A nanobody against an Actinomycetes anti-sigma factor antagonist

The surface this nanobody covered on its target, an anti-sigma factor antagonist from an Actinomycetes bacterium, was a patch of helices and neighboring loops, largely hydrophobic with scattered charges. All structures and changes in binding came from computation, not experiment.

Target sequence: MNVPGTEPLSLTATRTDERTHLVTVVGDVDLATAARLAEYLDQFEDRNVVVDLSSVWFLDSSGIQALLAAHRRIERRGGVLTIRGATPIVQKVLRVTGLDQVLSLEGHD

Starting nanobody: QVQLQESGGGLVQAGGSLRLSCAVSGITFSRYVLYWYRQAPGKQRELVAIITDDGETNYADSAKGRFTISRDNTKNTVYLQMDNLKPEDTAVYYCNALYFLRAYWGQGTQVTVSS

Co-folded model of the target and the binder:
């Protein structure tokens, strides 16, 4: 039974082609939620993964480390992790941390 | 050596105000994104506010309209102005500084809001 009210993080995945999943992230990726995102992305380690951050307003160091860890696992298995739809403040965090130079970013950096 | 030192916490009645400060040394402060977090007893630490290196801000829903994050790069200090405080704002407040893959935490300052 789901707890009513706020869900601090909602994660869904849709297969978009034979080797690619789109993971839609709704909510904030921070100390409280980053482990859930990391665990969720683990199921796609041999695939290309597009992470849609268009509904994410907070990204902190825990979220950054979760994305980087997922990137490294996926890359080791021949896949690509791509970020889609980051908001302006999230884009700034990605730039300040250097992840914009490590990850593939759709639409620009 | 990097140090982040929060101050300005204390006991305040509901409806009151506090201004938290976090003085930072040992880094090039202007490059860093600054965050305020809080941790209430028995709960996970949660984000309250962010201010980017160029001054863009965002707030958790619980803080919007009541809290204001700001920074003074000449004093290497980030602030959290907290107005209209409520008992549920009672927590230890931490500042955090992030640049590249380096993140630094302060030791926290207690805020207690009595009803």
């Amino acid at each position: 039974m789901n707890v009513p009210g706020t869900e601090p993080l909602s994660l869904t995945a849709t297969r978009t082609d034979e080797r690619t999943h789109l993971v839609t992230v709704v909510g904030d990726v921070d100390l409280a939620t980053a482990a859930r995102l990391a665990e969720y992305l683990d199921q796609f380690e041999d695939r290309n993964v597009v992470v849609d951050l268009s509904s994410v307003w907070f990204l902190d160091s825990s979220g950054i480390q979760a994305l980087l860890a997922a990137h490294r696992r996926i890359e080791r298995r021949g896949g690509v992790l791509t970020i889609r739809g980051a908001t302006p403040i999230v884009q700034k965090v990605l730039r300040v941390t250097g992840l914009d130079q490590v990850l593939s970013l759709e639409g620009h950096d | 050596q990097v140090q982040l030192q929060e101050s300005g916490g204390g006991l305040v009645q509901a409806g009151g105000s506090l201004r938290l400060s976090c003085a930072v040394s040992g880094i090039t402060f202007s490059r860093y994104v600054l965050y305020w977090y809080r941790q209430a007893p028995g709960k996970q630490r949660e984000l309250v506010a962010i201010i980017t290196d160029d001054g863009e801000t965002n707030y958790a829903d619980s803080a919007k309209g009541r809290f204001t994050i700001s920074r003074d790069n000449t004093k290497n200090t980030v602030y959290l102005q907290m107005d209209n405080l409520k008992p549920e704002d009672t927590a230890v407040y931490y500042c955090n500084a992030l640049y590249f893959l380096r993140a630094y935490w302060g030791q926290g300052t207690q805020v207690t809001v009595s009803s």

Numbering ran sequentially along each chain, not by an antibody scheme. Each mutant was built on and compared with the reference, the best design up to that point.

The way I see it, Phe100Leu was a predicted gain for binding. This CDR3 residue kept its backbone hydrogen bond to target Val96 but gave up contact with target Thr97 and Gly98, suggesting that the ring was dispensable. Leu100 entered the reference.

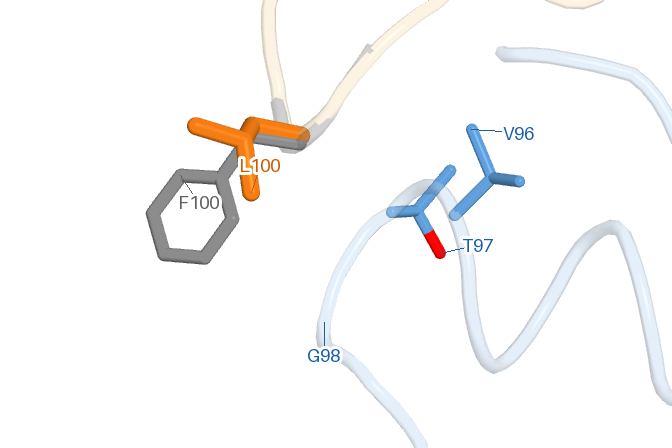
Phe100Leu beside target Val96, Thr97 and Gly98, with the old side chain gray, the new one orange and target residues blue. Throughout, dashed lines are the polar contacts of just the one model drawn; the discussion ignores those that don't recur across predictions.

Predicted binding after Tyr99Val, also in CDR3, was worse than that of the reference. Tyrosine had rested against target Val96, whereas valine found no steady partner, and binder Leu100 lost its backbone bond. New contacts from binder Val33 and Leu101 apparently did not compensate.

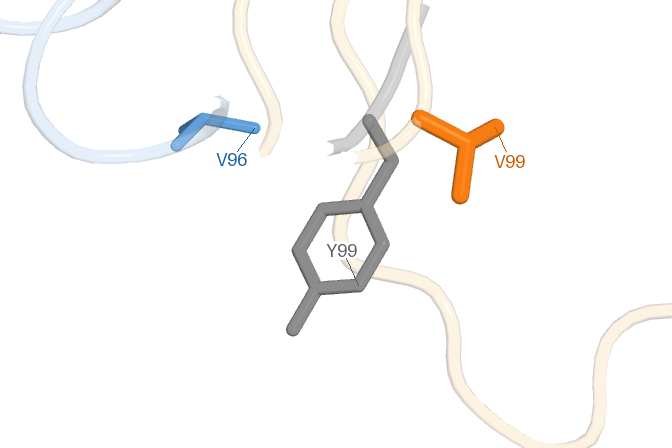
Tyr99Val near target Val96.

In the mutant combining Tyr35Phe and Leu100Phe, modelled recognition of the target was far poorer, with no reliable pose. In CDR1, Tyr35 had lain against target Leu59 and Asp60 and hydrogen-bonded to the Leu59 backbone. Phenylalanine lacks the hydroxyl for that bond, a plausible cause, although position 100 changed too.

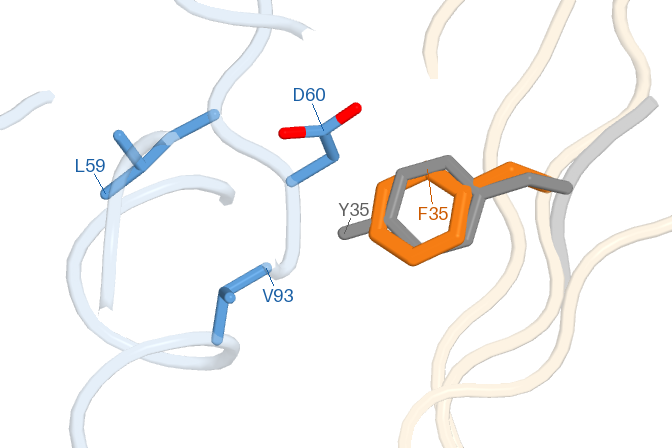
Tyr35Phe with target Leu59, Asp60 and Val93.

The Leu100Tyr mutant was predicted to be a weaker binder than the reference. Tyrosine only grazed target Val96 and Thr97, and both the backbone bond and binder Tyr99's contact with Val96 disappeared. The ring may have shifted the loop.

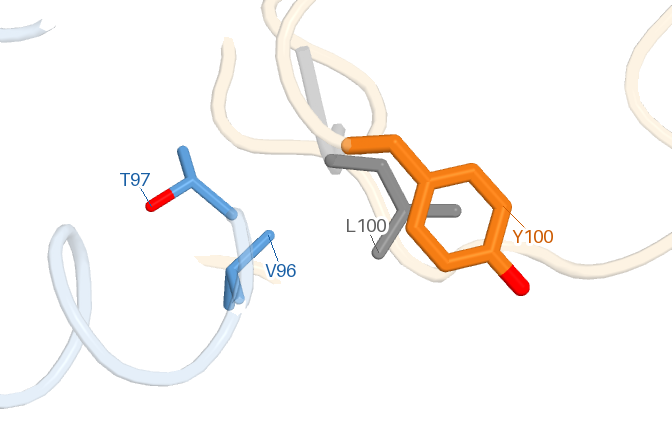
Leu100Tyr beside target Val96 and Thr97.

Think of Ile50Gly with Leu101Ile as a large predicted downgrade to binding. No dependable pose emerged. In CDR2, Ile50 had spanned target Phe58 and Ile89, a hydrophobic pair that glycine cannot cover, while Leu101 had only brushed the target around Leu68. The lost isoleucine seemed the likelier cause, but was not tested alone.

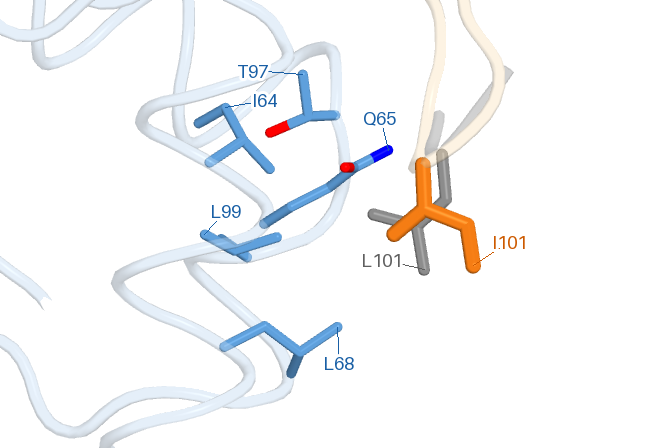
Leu101Ile among target Ile64, Gln65, Leu68, Thr97 and Leu99.

It would seem that Asn58Leu with Leu100His left predicted affinity much lower. Asn58 in CDR2 had hydrogen-bonded to the backbone of target Trp57, which a leucine side chain cannot do, and Leu100 had bonded to target Val96. Without a trustworthy pose, the two effects could not be separated.

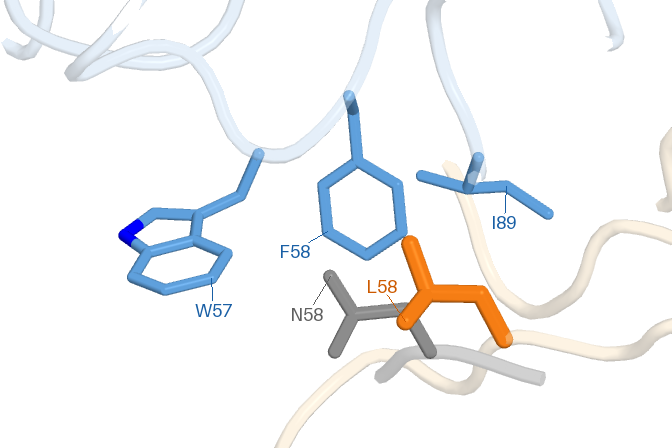
Asn58Leu near target Trp57, Phe58 and Ile89.

Together, Tyr99Gly, Leu100Gly and Ala103Asp were a computed gain for binding. Gly99 scarcely reached target Val96, but Gly100 kept the backbone bond to it. Where Ala103 had skimmed target Ser61, aspartate hydrogen-bonded to it, and binder Leu101 gained a backbone hydrogen bond with target Gln65. Flexible glycines may have helped CDR3 settle, though no mutation could take sole credit. All three were carried forward.

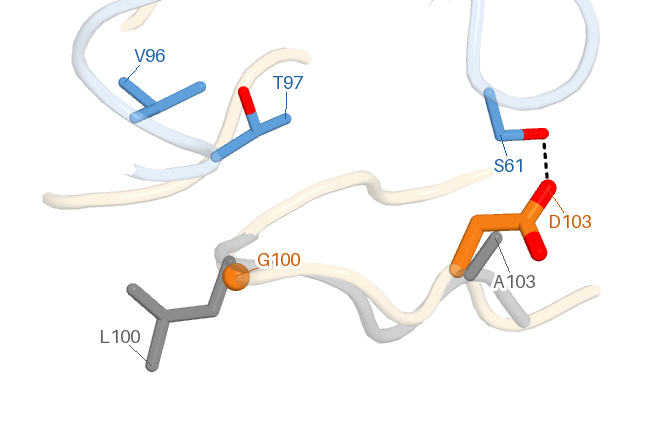
Leu100Gly and Ala103Asp with target Ser61, Val96 and Thr97.

After Val33His, Tyr59Lys and Gly100Leu, predicted binding was far worse than that of the reference. In CDR1, Val33 had touched target Val96; histidine also reached Val93 and hydrogen-bonded to the Lys92 backbone. Positions 59 and 100 kept their contacts, but binder Tyr35 lost its packing with target Leu59, and binder Leu101 let go of target Gln65 and Leu68. The new contacts perhaps came at the expense of the wider fit.

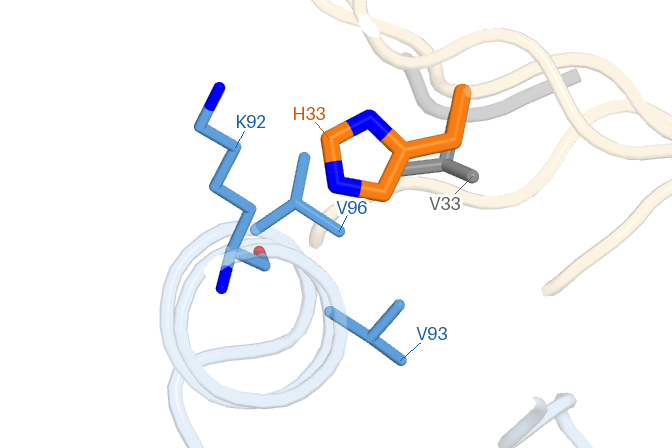
Val33His against target Lys92, Val93 and Val96.

With Tyr35Asn and Glu56Arg, modelled recognition was far poorer, and the nanobody could not be placed with confidence. Asparagine is probably too short to replace the tyrosine at target Leu59. In CDR2, Glu56 had formed a salt bridge with target Lys92, which arginine would tend to repel. Either could have been responsible.

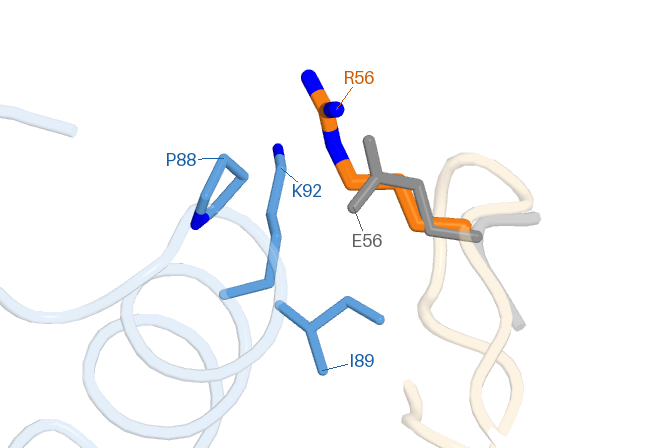
Glu56Arg near target Pro88, Ile89 and Lys92.

The mutant carrying Asp53Leu and Leu98Asn was predicted to be a much weaker binder, and its pose was uncertain. Asp53 in CDR2 had made a salt bridge with target Arg95, and Leu98 in CDR3 had nestled against target Ser61 and Thr97. The pair removed both a complementary charge and a nonpolar filling.

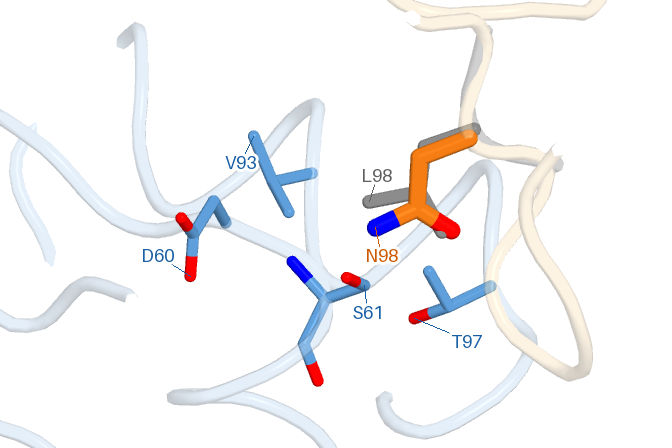
Leu98Asn, laid onto the earlier design's pose, with target Asp60, Ser61, Val93 and Thr97.

Leu98Phe with Asp103Trp amounted to a large predicted downgrade, again without a credible pose. Both original residues had met target Ser61, Asp103 through a hydrogen bond. Two aromatic side chains may have overcrowded that spot.

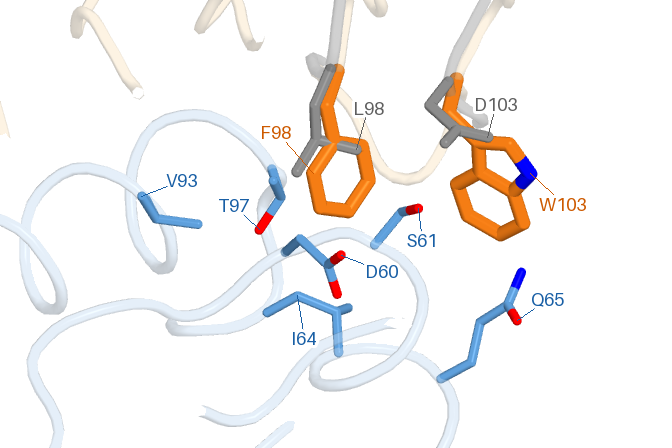
Leu98Phe and Asp103Trp among target Asp60, Ser61, Ile64, Gln65, Val93 and Thr97.

Glu56Asp with Tyr59Val appeared to leave computed affinity higher. The shorter acid kept the salt bridge to target Lys92, and valine, like tyrosine, made only glancing contact with target Phe58. These contacts did not explain the gain. Both mutations joined the reference.

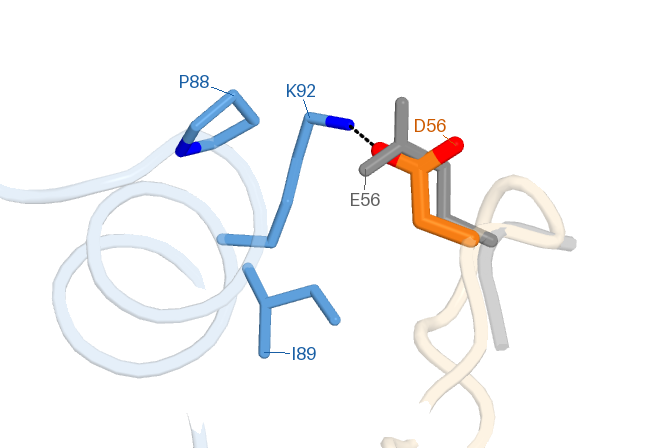
Glu56Asp near target Pro88, Ile89 and Lys92.

As I read it, Val59Tyr with Gly100Leu was a predicted loss for binding. Position 59 still just brushed target Phe58, the backbone bond to target Val96 survived, and binder Asp56 even gained contact with target Ile89. The contacts left the loss unexplained.

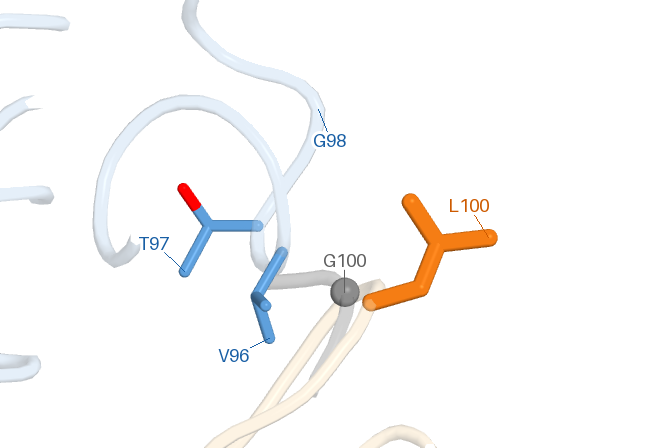
Gly100Leu beside target Val96, Thr97 and Gly98.

Predicted binding after Asn58Arg was about on par with that of the reference. Arginine gave up the hydrogen bond to target Trp57 but lay along Trp57 and Phe58, perhaps a fair exchange. The reference kept Asn58.

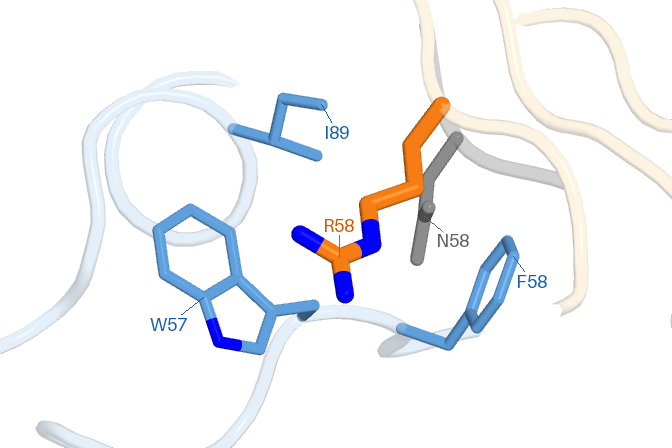
Asn58Arg with target Trp57, Phe58 and Ile89.

In the mutant with Tyr35Leu, Ile50Val and Asp53Ser, modelled recognition was far poorer, and no convincing pose was found. The mutations removed the hydroxyl facing target Leu59, trimmed the side chain covering target Phe58 and Ile89, and took away the charge opposite target Arg95. Their separate costs remained unknown.

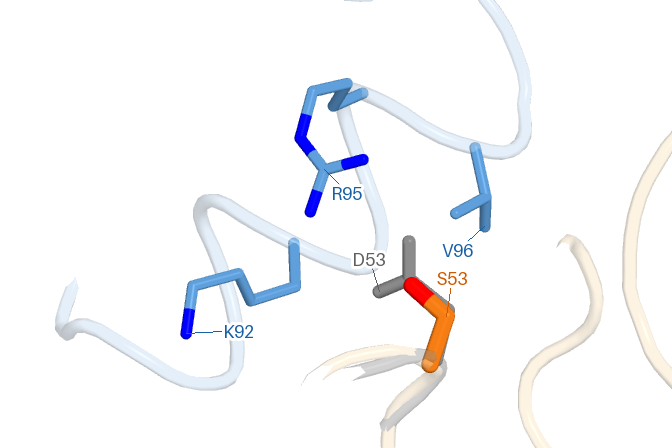
Asp53Ser, laid onto the earlier design's pose, near target Lys92, Arg95 and Val96.

Asp53Glu, Leu98Tyr and Gly100Glu together made a much weaker predicted binder. Glu53 still touched target Val96 but lost the salt bridge to Arg95, so charge alone did not preserve that pairing here. Tyr98 added contact with target Ile64, and Glu100 kept the backbone bond. The lost bridge or the extra bulk may have been to blame.

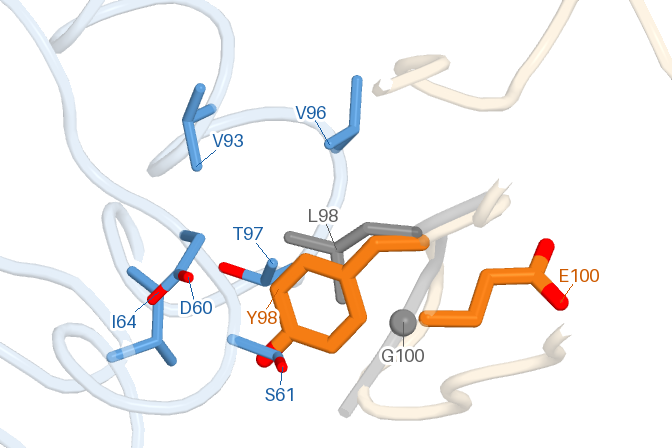
Leu98Tyr and Gly100Glu among target Asp60, Ser61, Ile64, Val93, Val96 and Thr97.

Think of Asn58Leu, this time alone, as a predicted downgrade. Leucine touched target Trp57 and Phe58 without the hydrogen bond, and binder Leu47 lost contact with target Asp30. Arginine had dropped the same bond at no clear cost, so the bond alone could not explain this; the site may prefer a polar side chain.

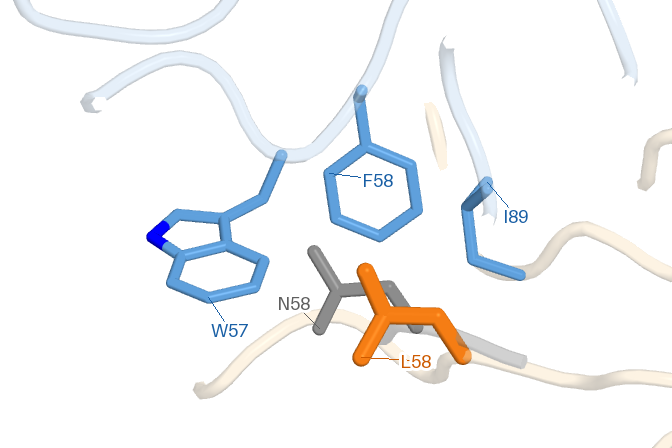
Asn58Leu with target Trp57, Phe58 and Ile89.

It would seem that Val33Ile left predicted affinity about where it was. Isoleucine met target Val93 and Val96 just as valine had, while binder Asp53 slipped from Val96. The extra carbon apparently added little, and Val33 stayed.

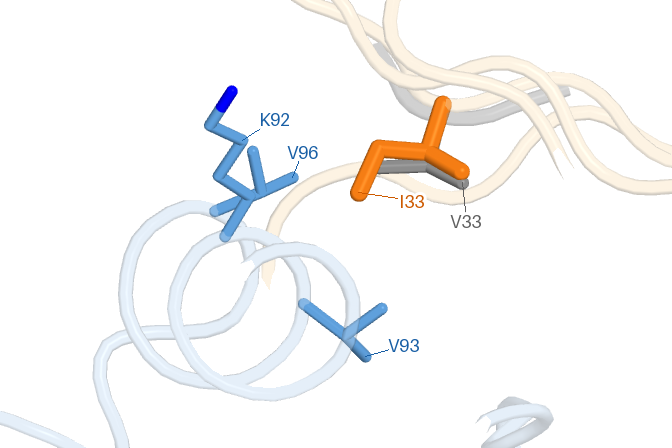
Val33Ile near target Lys92, Val93 and Val96.

The best design overall carried Glu56Asp, Tyr59Val, Tyr99Gly, Phe100Gly and Ala103Asp. It had a confidently modelled interface and was predicted to bind far better than the starting nanobody.

Final sequence: QVQLQESGGGLVQAGGSLRLSCAVSGITFSRYVLYWYRQAPGKQRELVAIITDDGDTNVADSAKGRFTISRDNTKNTVYLQMDNLKPEDTAVYYCNALGGLRDYWGQGTQVTVSS

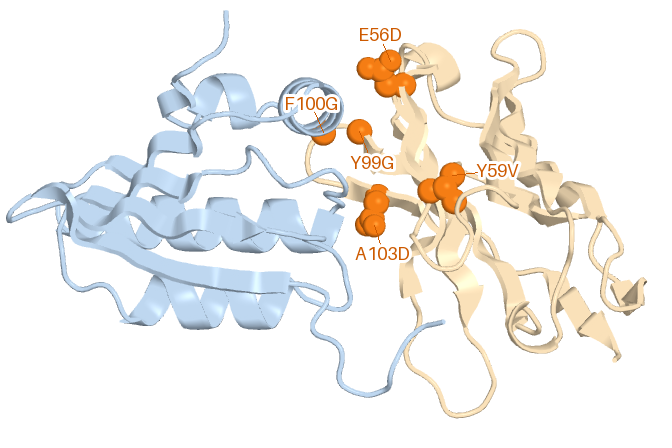
The whole final complex, with the target pale blue, the binder pale orange and side chains that differ from the start as orange spheres.

For this target, the predictions favored a hydrophobic center with well-placed polar partners around it. On the binder, that meant Tyr35 bonding to the target's Leu59 backbone, Ile50 covering its Phe58 and Ile89, valine or isoleucine at 33 against its Val93 and Val96, and Leu98 at its Ser61 and Thr97. Binder Asp53 paired with target Arg95, Asp54 and Asp56 with target Lys92, and Asp103 with target Ser61, while asparagine or arginine suited position 58. The best CDR3 had glycines at 99 and 100, holding target Val96 through the backbone, with Leu101 against target Leu68. Framework contacts, including binder Tyr37 with target Leu31 and Asp60, were never tested by mutation.

The predictions argued against aromatic rings at binder position 100, valine at 99 and leucine at 58. They also discouraged replacing Tyr35, Asp53 or Leu98, shrinking Ile50 and placing a positive charge opposite target Lys92, although those warnings came only from mutants with several changes.